User: The target is bacterial GlcNAc-PI de-N-acetylase: MLTLSLAPPAGSAGLRVLCLGAHADDIEIGAGGTLLRLLREQRIAALCWVVFTSTPARLLEAEASACAWLAAAPGGLAEAQVRVLTFQDGRLPQSALEVKHVFEDLKAFQPDLIFTHHRHDLHQDHRLLADFTWNTFRSHLVLEYEIPKYDGDVGNPECFVELPGDVLDQKVELLLTHFPSQAGRHWFDAETFRALPRLRGLQAASAGRYAEAFYVRKLVL

The starting minibinder is: GSFAAMFAKAFAKARKKAYKEMEKALNDGDFDNLEVRVVWRTRSPGNAAPAPVISFEVRRRKKKK

Predicted complex (target, then binder):
Amino acid sequence: MLTLSLAPPAGSAGLRVLCLGAHADDIEIGAGGTLLRLLREQRIAALCWVVFTSTPARLLEAEASACAWLAAAPGGLAEAQVRVLTFQDGRLPQSALEVKHVFEDLKAFQPDLIFTHHRHDLHQDHRLLADFTWNTFRSHLVLEYEIPKYDGDVGNPECFVELPGDVLDQKVELLLTHFPSQAGRHWFDAETFRALPRLRGLQAASAGRYAEAFYVRKLVL
Amino acid sequence: GSFAAMFAKAFAKARKKAYKEMEKALNDGDFDNLEVRVVWRTRSPGNAAPAPVISFEVRRRKKKK
Repeated sequence: MLTLSLAPPAGSAGLRVLCLGAHADDIEIGAGGTLLRLLREQRIAALCWVVFTSTPARLLEAEASACAWLAAAPGGLAEAQVRVLTFQDGRLPQSALEVKHVFEDLKAFQPDLIFTHHRHDLHQDHRLLADFTWNTFRSHLVLEYEIPKYDGDVGNPECFVELPGDVLDQKVELLLTHFPSQAGRHWFDAETFRALPRLRGLQAASAGRYAEAFYVRKLVL
Repeated sequence: GSFAAMFAKAFAKARKKAYKEMEKALNDGDFDNLEVRVVWRTRSPGNAAPAPVISFEVRRRKKKK
């Protein structure tokens, strides 16, 4: 099987990665293992992590979680930024002008790689971010992550990032540690967070047992 | 190592200050206009060992009536 590796631009020490999530835990659930792997492998020179909606309690959880992910980089990152905004959950489209201003501001980060929601996600907040990512970052590699939901909108992505078992274990441990407000929910447990990576690992048909999967937009070889 | 210890200490102090500002904004009824921003850079002036520079801010995006 041919495997591809993300190389930074010529003359760069590593990738400039932008992570976008509508709600607390979205980035971690969708791309958290991939991010841990890239951080551990020292593939990231700069990271900008943006969560668009919060409540007071969820804001604290999102900030602490993002910083815990960033701490996985041995020796730290040259540059990192965590932004937790206070737009209202379920109402991002009603704040579209302000959200667009945030996207225009994010251009200054000059990302090489962007993680965002899937364009066909059934949640309106997720779709808005996906659409604005595409419209704002026209010449960039975009990986659209998936969020398992009761709505059953998990599709058939064909870009797989293998996760070592200890990376998946770390992802699950960090999720359960940093989102105690979600601990009572039926879906928020280790079994759920391992199930999709196990299925995507099977579908990847690689030597690894686990993977995170993405829809790819604007891959240039 | 010592970089990790310096980093953890700087974060704890900055976070404590920022959370006090957020609590004040909550009491003022201004939560929906906030942003928490953590900015981190690693600096190596000359040949000195890398050291973290961290800022932790609670900012208001715009003023509401």

Model: Every structure and binding outcome here is a call from a computational model, not a measurement.

User: Is R41K an improvement or a regression over the starting design?

Model: Neither; predicted binding is on par, so the starting design remains the current lead. On the binder's first strand, R41 forms a salt bridge with target E79, whereas lysine only rests against it. That bridge seems dispensable.

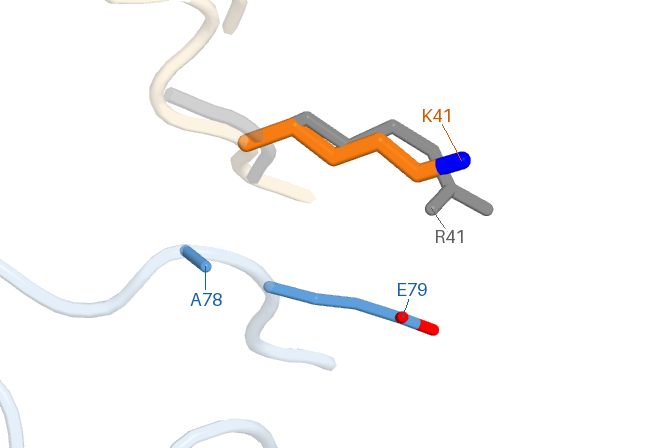
R41K near target A78 and E79, with the old side chain gray, the new one orange and target residues blue. Only one of the repeated predictions is pictured each time, with dashes for its possible hydrogen bonds; a bond that most other predictions lack is treated as absent in the text.

User: Does N33Y+V39T help or hurt?

Model: It helps in the model and becomes the current lead. On the first strand, N33 only grazes target T86, while tyrosine lies against target L85, F87 and E98. T39 keeps little of valine's contact with target Q81. The ring's broader coverage is the likelier benefit, though this design cannot separate the edits.

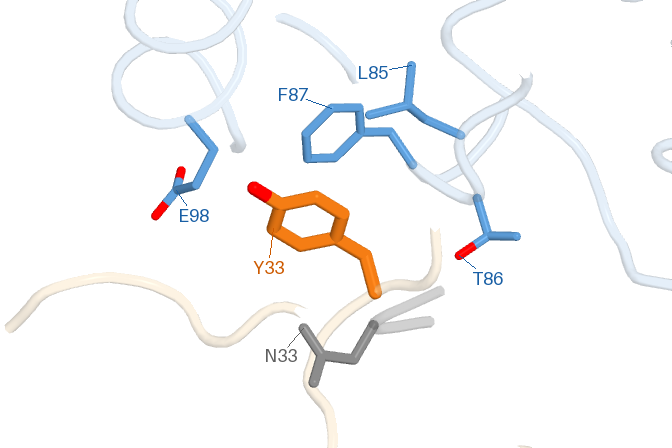
N33Y with target L85, T86, F87 and E98.

User: Which way does R37K shift affinity?

Model: Neither way; predicted affinity is about unchanged, and the edit is dropped. Both side chains lie against target Q81 and R83. Arginine puts its positive charge close to R83, and although lysine avoids that close approach, it is still positive.

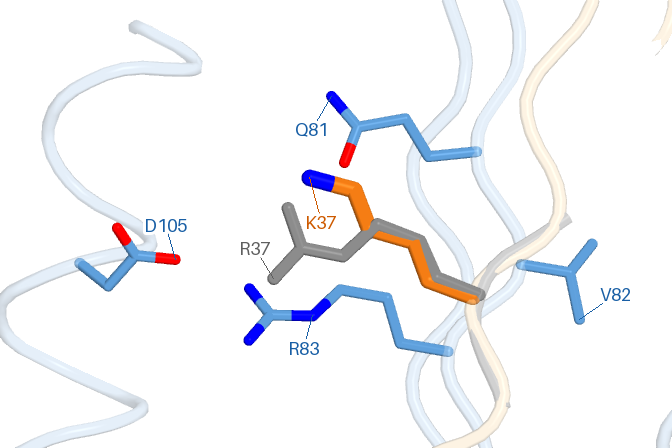
R37K with target Q81, V82, R83 and D105.

User: Is Y33Q an improvement or a regression?

Model: A predicted regression, so Y33 stays. Glutamine hydrogen-bonds to target T86 and the backbone of T86 and F87, but gives up tyrosine's contact with target L85 and E98. This partly hydrophobic patch appears to value a broad ring over extra hydrogen bonds.

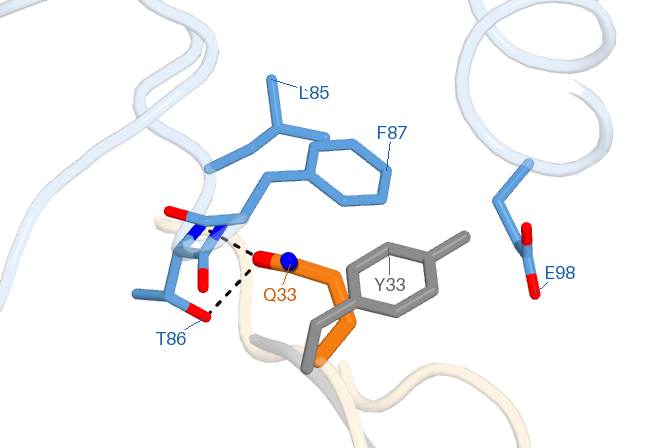
Y33Q with target L85, T86, F87 and E98.

User: Does T39H+R41F help or hurt?

Model: It hurts modelled binding, and neither edit is kept. In the current lead, both strand positions only brush the target. H39 hydrogen-bonds to target E79 and touches Q81, and F41 also leans on E79, while binder R37 loses target Q81. A nonpolar ring beside a carboxylate may be unfavorable, but either edit could be responsible.

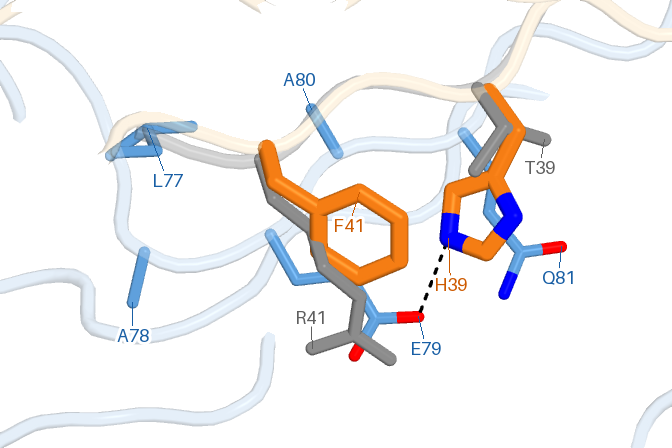
T39H+R41F with target L77, A78, E79, A80 and Q81.

User: What does E35K+R41Y do to affinity?

Model: Predicted affinity drops sharply, and the pair is discarded. The model cannot place this binder reliably, so its contacts are unknown. In the current lead, E35 forms a salt bridge with target R83 and touches L85, while R41 contributes little contact. A lysine facing R83 would plausibly turn attraction into repulsion, though R41Y may share the blame.

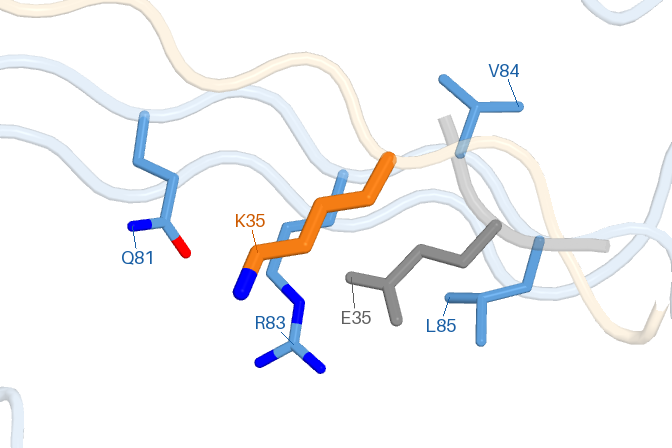
E35K, with the variant laid onto the earlier design's pose, near target Q81, R83, V84 and L85.

User: Is F7L+Y19L an improvement or a regression?

Model: Neither; it is predicted to bind comparably, and the current lead stands. Both positions are on the binder's helix. L7 retains phenylalanine's contact with target A71 but loses C67, and L19 touches target L60 as tyrosine does. Smaller hydrophobic side chains seem adequate here.

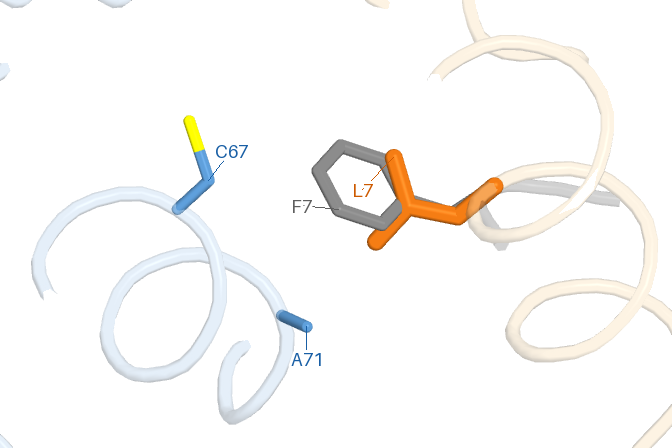
F7L with target C67 and A71.

User: Does L34Y help or hurt?

Model: It helps, by prediction, and joins the current lead. L34, on the first strand, holds target T86 through backbone hydrogen bonds. Tyrosine preserves them and adds side-chain contact with target L59 and T86. That extra coverage probably outweighs the loss of some contacts from the binder's helix.

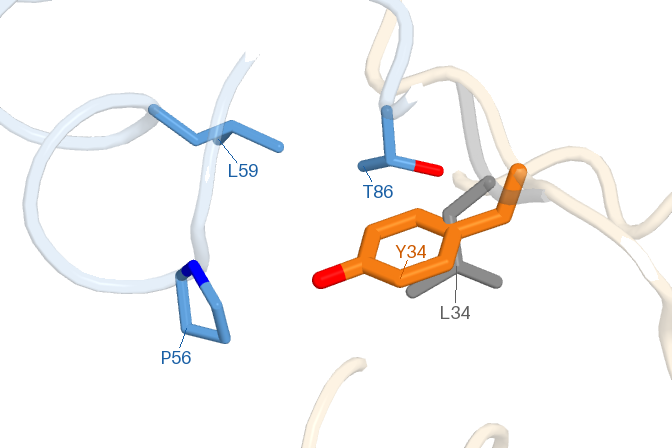
L34Y with target P56, L59 and T86.

User: Which way does V36Y+W40S move affinity?

Model: Downward in the model, so the pair is set aside. Both strand positions keep their backbone hydrogen bonds, to target V84 and A80 respectively. V36 touches target L59 and E63; tyrosine touches L59 and T86, while binder Y34 loses L59. Serine gives up tryptophan's packing against target L70 and A80. Either crowding at 36 or lost bulk at 40 could explain the drop.

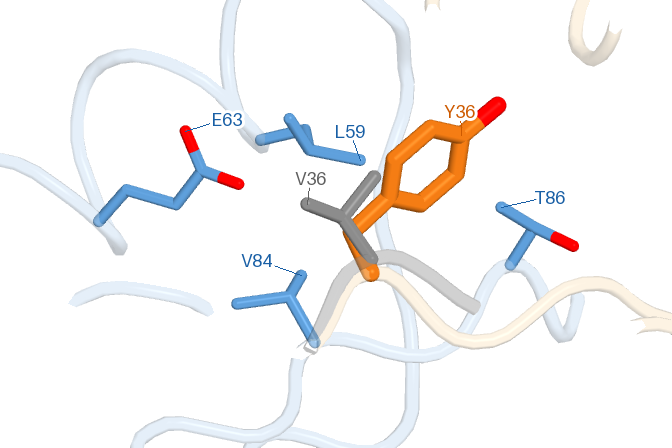
V36Y with target L59, E63, V84 and T86.

User: Is R37I+W40S an improvement or a regression?

Model: A large predicted improvement, and it becomes the current lead. Isoleucine keeps arginine's contact with target Q81 and R83. It gives up a salt bridge with target D105 but removes the positive charge beside R83, and its branched shape suits a strand. S40 again keeps only the backbone pairing with target A80, while binder F7 reaches target L70, which W40 had covered. Neither edit can claim sole credit, but W40 is evidently dispensable here, casting suspicion on V36Y in the previous design.

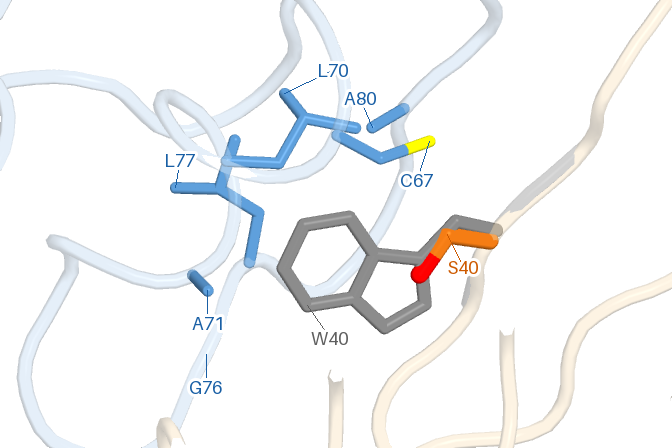
W40S with target C67, L70, A71, G76, L77 and A80.

User: Does F7L+V36S help or hurt?

Model: It hurts predicted binding badly, and neither edit is carried forward. L7 keeps target L70 and A71 but loses C67. S36 trades valine's hydrophobic contact with target L59 for a hydrogen bond to E63, and binder R15 loses its salt bridge to that glutamate. Since F7L was tolerated in an earlier pair, V36S is the stronger suspect, although F7 may matter more with W40 gone.

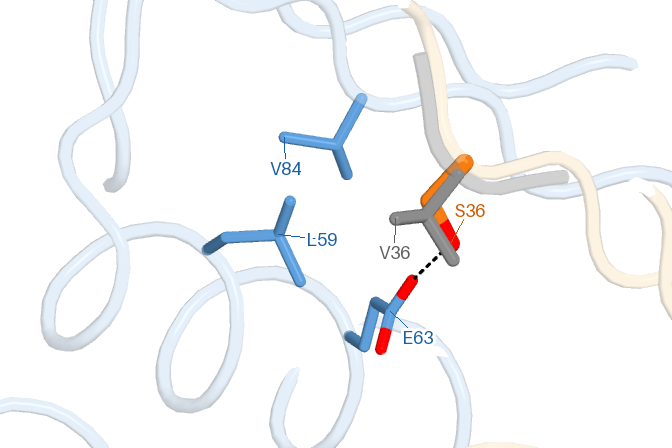
V36S with target L59, E63 and V84.

User: How does V38F+K64H shift affinity?

Model: Downward, according to the prediction, so the current lead is unchanged. F38 keeps valine's backbone pairing with target V82 and adds contact with E63. In the binder's tail, H64 rests on target E98, which lysine only skims. Meanwhile, binder F11 and R15 lose their packing against target A64 and L60, which may offset those additions.

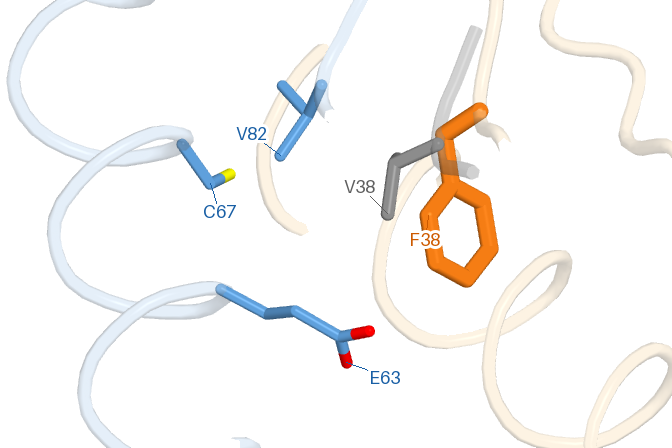
V38F with target E63, C67 and V82.

User: Is V38F alone an improvement or a regression?

Model: A predicted regression, so V38 stays. The ring again presses on target E63, and binder F11 and R15 lose the same contacts, while binder Y19 shifts from target L60 to L59. The extra bulk probably disturbs how the binder's helix sits against the target's.

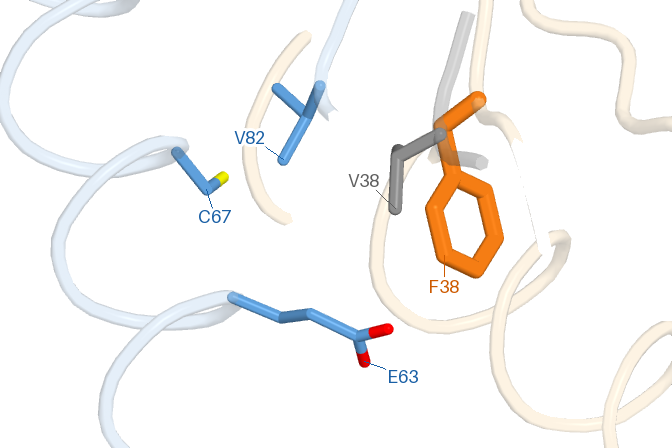
V38F alone, with target E63, C67 and V82.

User: Does K64H alone help or hurt?

Model: Neither, in the model, and it is not kept. Histidine replaces lysine's glancing contact with hydrogen bonds to target E98 and H101, yet these tail contacts seem to add little. That points to V38F as the cause of the pair's decline.

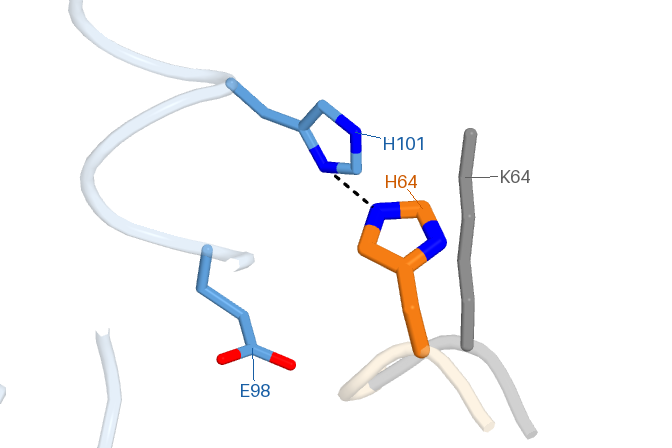
K64H with target E98 and H101.

User: Which way does V36Y+P52V shift affinity?

Model: Steeply downward in the prediction, and the pair is dropped. Position 52, on the binder's second strand, has no lasting target contact with either residue. Y36 keeps target L59 and adds packing against E63 and V84, but binder R15 and Y19 lose hydrogen bonds to target L60 and E63 respectively. Crowding fits both V36Y designs, though P52V could also affect the binder's fold.

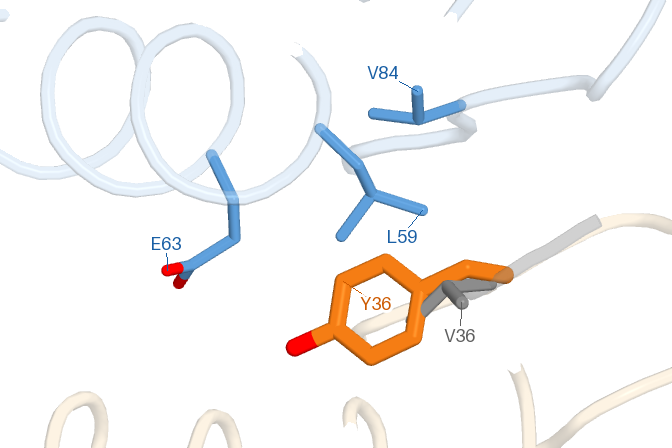
V36Y with target L59, E63 and V84.

User: Which design is best overall?

Model: The one carrying N33Y+L34Y+R37I+V39T+W40S, which is predicted to bind far better than the starting design, with a confidently modelled interface.

Its sequence is: GSFAAMFAKAFAKARKKAYKEMEKALNDGDFDYYEVIVTSRTRSPGNAAPAPVISFEVRRRKKKK

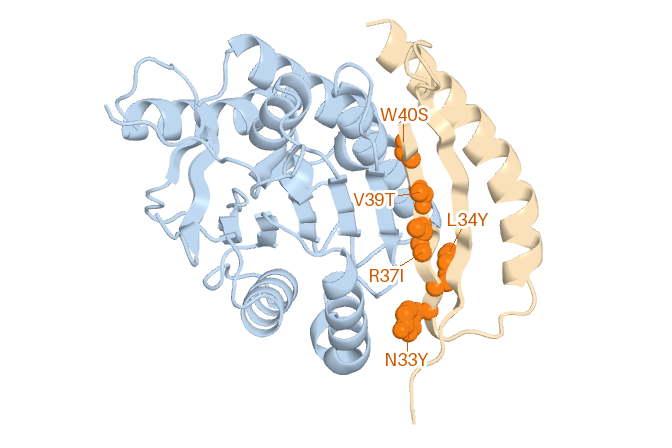
The whole final complex, with the target pale blue, the binder pale orange and side chains that differ from the start as orange spheres.

User: What does this target want from a binder?

Model: The predictions favor a strand that pairs with the target's backbone through binder positions 34, 36, 38, 40 and 42, running from target T86 to L77. Beside it, a helix lays hydrophobic F7 and F11 over the target surface around C67, with R15 and Y19 engaging target L60 and E63.

On the strand, they favor tyrosine at 33 against target F87 and E98, tyrosine at 34 by target T86, and compact valines at 36 and 38. Target R83 appears best matched by an acid at 35 and an uncharged, branched residue at 37. Position 40 can be small, at least alongside I37.

The predictions argue against glutamine at 33 and phenylalanine at 38. Less certainly, because these edits come in pairs, they disfavor tyrosine or serine at 36, lysine at 35, and rings at 39 and 41. Added contacts alone are a poor guide, especially when they come at the expense of the binder helix's fit.